Mutations in a minibinder against histidinol-phosphate transaminase

The target is histidinol-phosphate transaminase from Actinomycetota.

Target sequence, possibly one domain of the enzyme: MEARVARIAEERGRVAAALRDLPVDSWPSDANFILFRPRDRAADEVWGALLTHSVLIRNCADWDGLRGCLRVTIGTAEENDRFLHALKESL

Starting binder sequence: IIIFSPKGLKKFLKMHQKIKKLIDKEFGAVLSAAERQKVLNEFVNKVEEELMITKGANHGHGEGVTDDELDAVLDAVEKLFKKKIARIKAAHQ

Computed backbone of the complex, before any changes:
Amino acid sequence: MEARVARIAEERGRVAAALRDLPVDSWPSDANFILFRPRDRAADEVWGALLTHSVLIRNCADWDGLRGCLRVTIGTAEENDRFLHALKESL
Amino acid sequence: IIIFSPKGLKKFLKMHQKIKKLIDKEFGAVLSAAERQKVLNEFVNKVEEELMITKGANHGHGEGVTDDELDAVLDAVEKLFKKKIARIKAAHQ
């Protein structure tokens, strides 16, 4: 039986790996979230497109040090899959 | 991550449009379109924050937010934002 902390770290790694195959910049994290910046579309546009796919994440794009960034908090494997599928269609 | 049901998405989008109209009505003569969008983003981020707290309180990250919990969060954040908007508007008058 896996510990909850180990499951979150495993999912964070899986999501991070999937992001590396997409047109986004992302950064390493030990937290339960990943920060990423779409390369080809404005972050506000990507955020809105995710919402049309029923996915709500944090929009950090208007923060000085985080211009163009969005933040996804790691959820269950099923939720993370929903996010990744929606993101692919929103980029 | 918050995943909406179809009914939940409709509720969220309706509230989002309602708050956007309120911001445009109250600040259209005072704030630029970009400034009004920033206020709207603050509303949305507050809703996301409260939904994540509610989700965590439901015994782990695997459990979603019920329609009743979504309604409660939207009502609470709307009330907060209406007070904030009134205070900001009074300060600009």

Every structure here is modelled, and every effect on binding comes from a computed interface score rather than from an experiment.

1. The first candidate carries K55Q, in the binder's second helix, and ranks about level with the starting design. The lysine forms a salt bridge with target E79, whereas the neutral glutamine only grazes that residue, so the charge pair appears to contribute little. The starting design remains the parent sequence, on which candidates are built until one ranks higher.

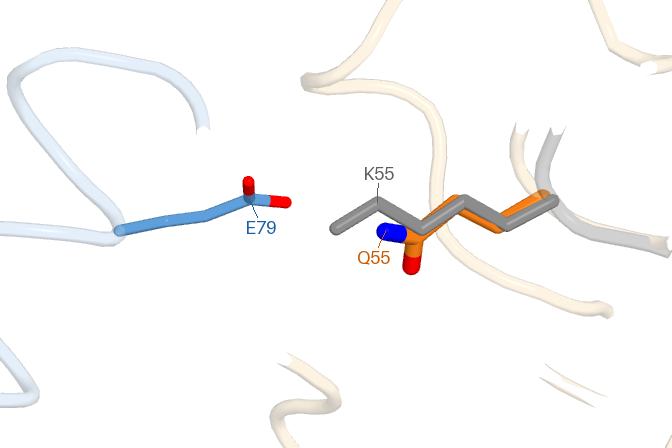
Binder mutation K55Q beside target E79, with the old side chain in gray, the new one in orange and the target in blue. Dashes in these pictures mark polar contacts in a single prediction; only those that persist from model to model count as bonds in the text.

2. Together, I3Y and F4S in the binder's N-terminal loop bring a large predicted loss. In the parent sequence, I3 rests against target V55, E79 and R82, while F4 covers target L51, S54 and L56 and shares a backbone hydrogen bond with S54. The candidate cannot be placed reliably on the target, so its contacts are unknown. Exchanging an aromatic ring for a small polar group plausibly uncovers the target's leucines, but the tyrosine may also be responsible.

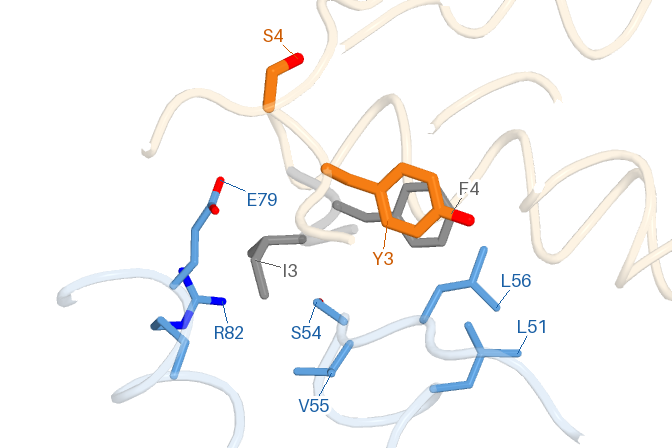
I3Y and F4S laid onto the parent sequence's pose, with target L51, S54, V55, L56, E79 and R82.

3. E48Y, in the second helix, leaves the score essentially unchanged. The glutamate lies against target L56 and R58 and pairs with the arginine's charge. Tyrosine gives up the salt bridge but keeps those neighbors, reaches target I57 and hydrogen-bonds to target T73, while binder I1 parts from target N80. The new interactions may roughly repay the old.

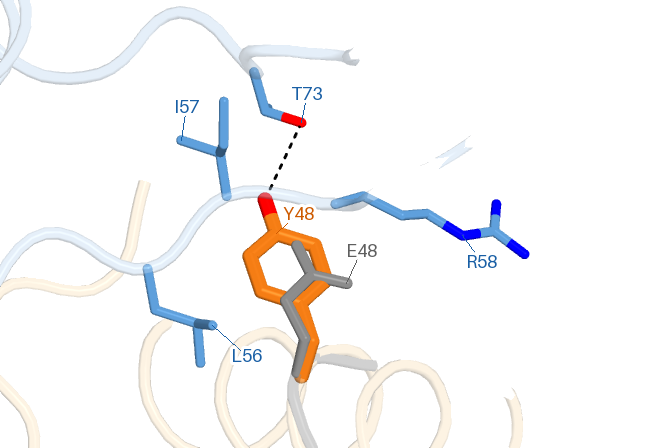
E48Y with target L56, I57, R58 and T73.

4. With I1D at the binder's N-terminus, the candidate roughly ties with the parent sequence. Isoleucine contacts target V72, N80 and F83. Aspartate keeps V72 and the backbone hydrogen bond to target T73, but leaves N80 and F83 and sits against the like charge of target E79. That such unpromising chemistry is tolerated suggests that isoleucine makes limited use of this site.

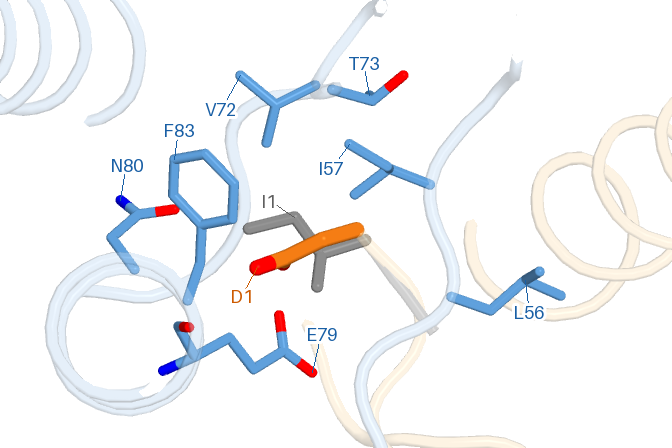
I1D among target V72, T73, E79, N80 and F83.

5. I3Y alone is inferior by the score. The tyrosine still meets target V55 and R82 but no longer E79, and binder I1 loses both its backbone hydrogen bond to target T73 and its contact with target N80. The ring seems too bulky to fit without disturbing the neighboring terminus. The decline is smaller than in candidate 2, which implies that F4S adds a cost of its own there.

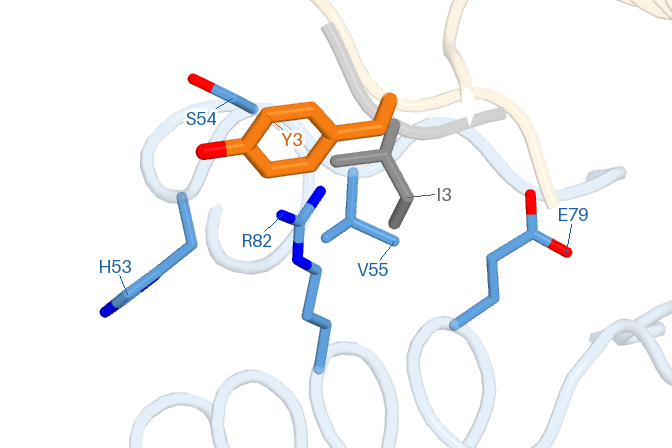
I3Y with target H53, S54, V55, E79 and R82.

6. At the same loop position, I3V produces neither a predicted gain nor a predicted loss. Valine, shorter by one carbon, stays against target R82 while withdrawing from target V55 and E79. A compact, branched hydrophobic side chain that still reaches the arginine is apparently sufficient.

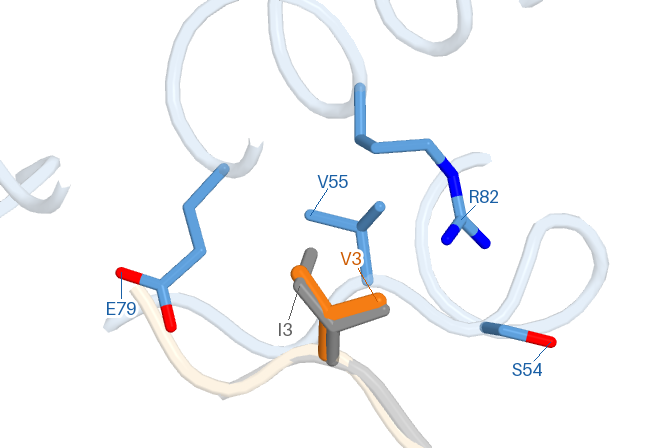
I3V with target S54, V55, E79 and R82.

7. The mutation L51E, in the binder's second helix, ranks lower than the parent sequence. The leucine only brushes target L56, and the glutamate finds no lasting partner on the target. Elsewhere, binder V44 gains contact with target L56 as binder E48 loses it, and binder I1 leaves target N80. The effect is probably indirect: a new negative charge one turn from E48 may unsettle how the helix sits.

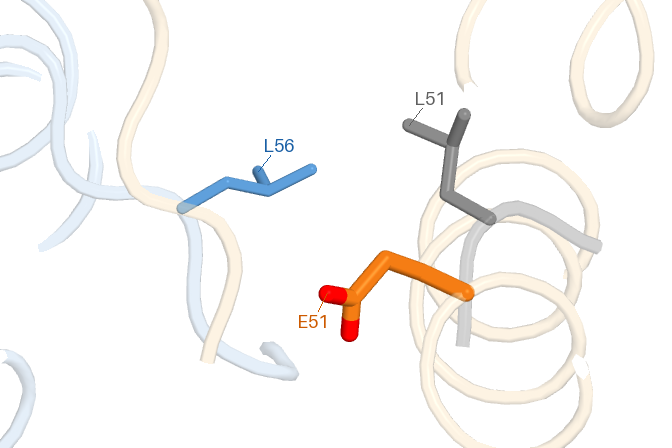
Binder mutation L51E near target L56.

8. K38R, earlier in the same helix, makes no appreciable difference to the ranking. Lysine scarcely reaches target D62, whereas arginine settles against it. Both offer a positive charge to this acidic loop residue, and the closer approach seems to add little.

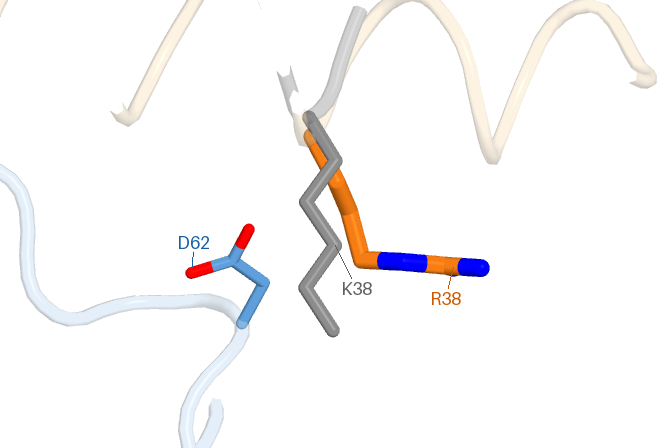
K38R beside target D62.

9. A candidate combining I2F in the N-terminal loop with E48A in the second helix shows a predicted loss. Phenylalanine retains the backbone hydrogen bond to target L56 but not the isoleucine's packing against it. Alanine still touches L56 but gives up target R58, salt bridge included, and binder N45 also loses that arginine. Leaving R58 uncovered, which E48Y does not do, is a plausible cause, although neither mutation is tested alone.

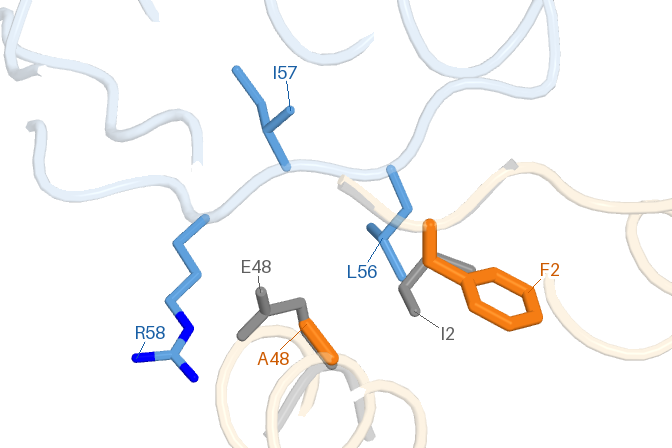
I2F and E48A with target L56, I57 and R58.

10. I1M, at the N-terminus, gives a large predicted gain. Methionine preserves the isoleucine's contacts with target V72, N80 and F83 and the backbone hydrogen bond to target T73, and it also lies along target E79. Aspartate reaches E79 too without benefit, so the likelier explanation is that a long, flexible, nonpolar chain fits the site around V72 and F83 more closely. This candidate becomes the parent sequence.

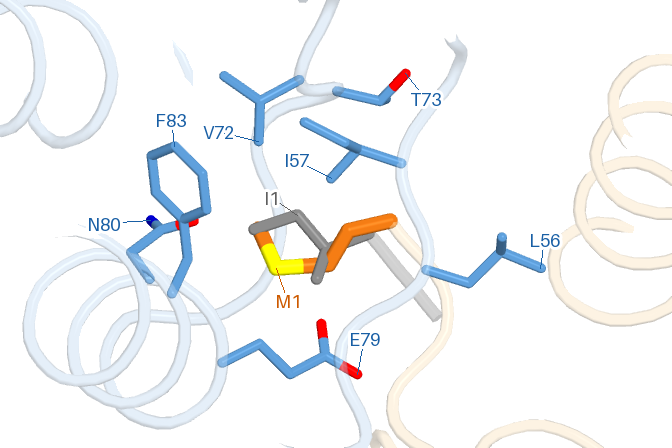
I1M among target V72, T73, E79, N80 and F83.

11. L13Y, in the binder's first helix, scores on a par with the new parent sequence. Leucine and tyrosine both lean on target L51, although binder F4 slips away from target S54 in the candidate. There appears to be room for a ring here, but it finds no additional partner.

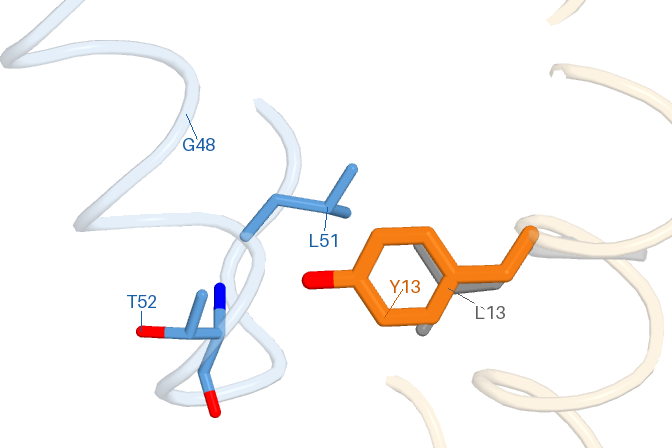
L13Y with target G48, L51 and T52.

12. The neighboring mutation F12W is inferior by the score. Phenylalanine spans target L51 and L56. Tryptophan keeps L51 but exchanges L56 for target W47, and binder L13 loses its contact with target L51. The larger indole may crowd the place where the first helix meets this hydrophobic surface.

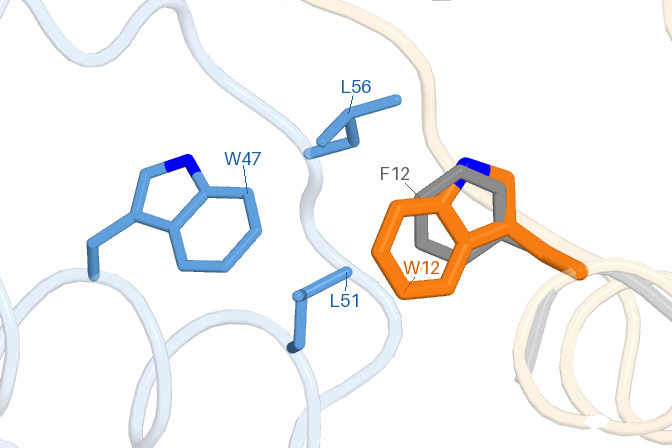
F12W with target W47, L51 and L56.

13. When I3W in the loop is joined by L9N in the first helix, the candidate ranks far lower. Tryptophan keeps target R82 but loses target V55. Asparagine stays against target S54 and replaces the leucine's nonpolar contact with target L51 by a hydrogen bond to its backbone. Binder M1 leaves target N80 and binder F4 leaves target L51, while binder H16 and H61 reach target W47 and T76, respectively. Excess bulk at position 3 and polarity at position 9 could both contribute, and their shares cannot be separated.

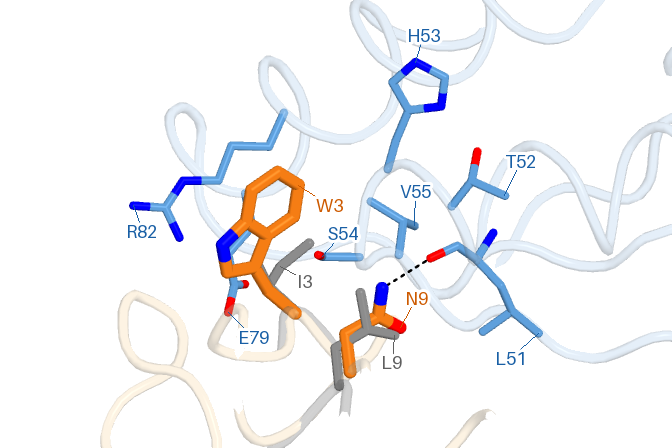
I3W and L9N with target L51, S54, V55, E79 and R82.

14. A candidate with I3A alone incurs a large predicted loss. Where isoleucine presses against target V55 and R82, alanine makes only glancing contact with target S54 and R82. Binder M1 picks up V55 and releases target N80, perhaps shifting toward the vacated space. Taken with the valine and tyrosine results, this suggests that position 3 needs a side chain of intermediate size.

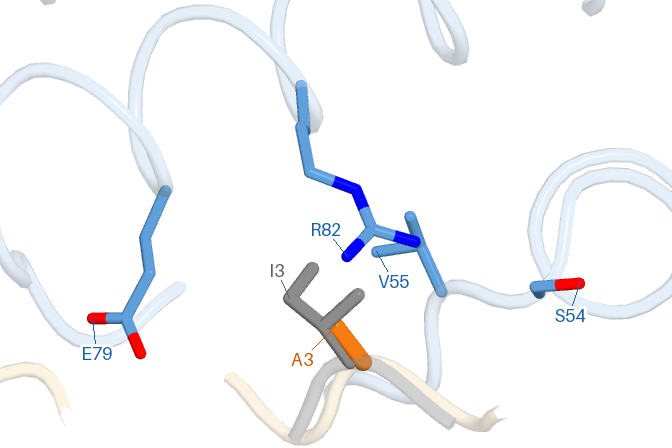
I3A with target S54, V55, E79 and R82.

15. F12L, in the first helix, is about neutral by the score. Leucine keeps target L51 but not target L56, and binder I2 and L13 lose their packing against L56 and L51, respectively. In possible compensation, binder N41, N45 and E48 gain contacts with target W47, N59 and I57, in that order. F12W also parts from L56 and displaces L13, so its lower rank more likely reflects bulk than those missing contacts alone.

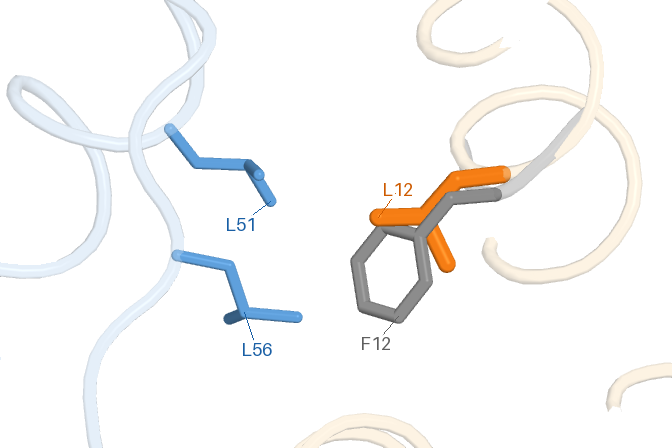
F12L with target L51 and L56.

16. E69D, in the binder's third helix, leaves the ranking much as it is. Neither glutamate nor aspartate has a persistent contact with the target, and shortening a side chain away from the interface while keeping its charge would be expected to matter little.

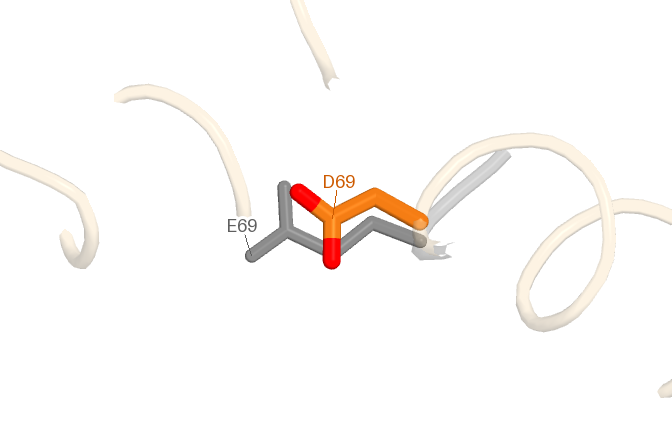
E69D, with no target residue close enough to be drawn.

17. The pairing of V44G in the second helix with H61P in the following loop is superior by the score. Valine contacts target W47, whereas glycine only skims target L56. The histidine has no stable target partner, and proline just grazes target T76. Binder F12 and H16 now meet W47 and binder N41 hydrogen-bonds to target D44, although binder M1 loses its backbone hydrogen bond to target T73 and binder I3 leaves target V55. Removing the valine may let the helices close around W47, and proline may stiffen the loop, but neither effect is isolated. Both mutations pass into the parent sequence.

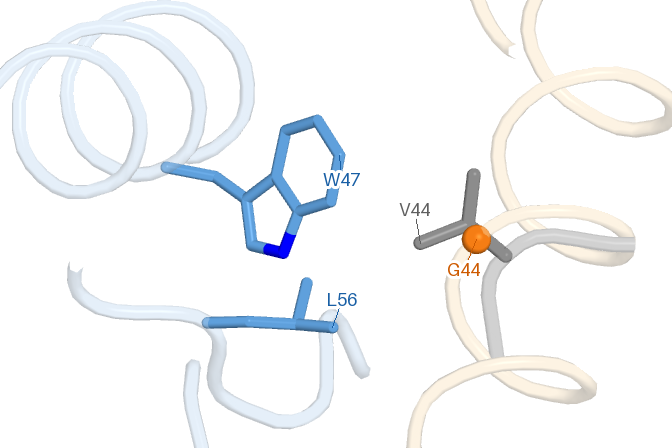
V44G with target W47 and L56.

18. I2Q in the N-terminal loop, together with L9F in the first helix, gives a predicted loss. Glutamine keeps both the isoleucine's packing against target L56 and the backbone hydrogen bond to it. Phenylalanine keeps the leucine's contact with target L51 and adds target T52. These contacts do not explain the result, and either mutation could be responsible.

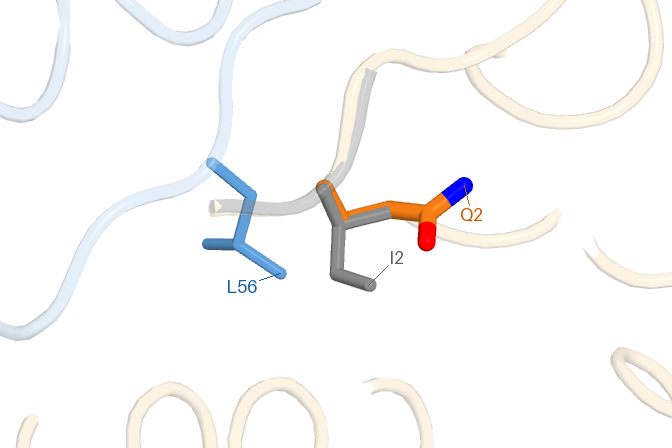
I2Q beside target L56.

The best design overall is candidate 17, which carries I1M, V44G and H61P. It ranks far higher than the starting design, and its interface is predicted with confidence.

Final binder sequence: MIIFSPKGLKKFLKMHQKIKKLIDKEFGAVLSAAERQKVLNEFGNKVEEELMITKGANHGPGEGVTDDELDAVLDAVEKLFKKKIARIKAAHQ

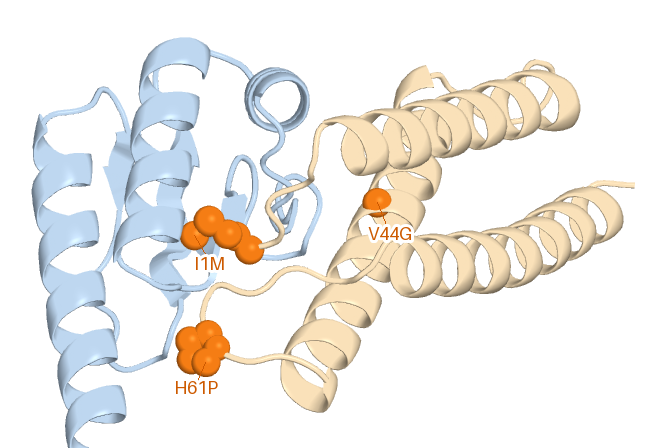
The whole final complex, with the target in pale blue, the binder in pale orange and the side chains that differ from the start as orange spheres.

The predictions favor a binder whose N-terminal loop makes backbone hydrogen bonds to target S54 and L56 and presents nonpolar side chains of well-matched size. Methionine is preferred at binder position 1, against target V72, E79 and F83. Position 3, against target R82, is best served by isoleucine or valine. The best design also retains I2 and F4, over the target surface formed by L51, S54 and L56.

From the first helix, the predictions favor hydrophobic cover for target W47, L51 and L56: leucine is retained at binder position 9, phenylalanine or leucine serves at 12, and leucine or tyrosine at 13. Glycine 44 and proline 61 are favored as a pair, in a model where binder F12 and H16 both reach target W47. The second helix supplies the polar contacts, with binder N41 meeting target D44, N45 meeting target N59, and position 48, as glutamate or tyrosine, covering target R58. The salt bridges from binder E48 and K55 each appear replaceable.

The changes to avoid, by the score, are alanine or tyrosine at binder position 3, tryptophan at 12 and glutamate at 51. Serine at 4, tryptophan at 3, alanine at 48 and the replacements tried at 2 and 9 are also suspect, although each is seen only alongside another mutation. Overall, the predictions reward a close nonpolar fit more than added bulk or charge pairing.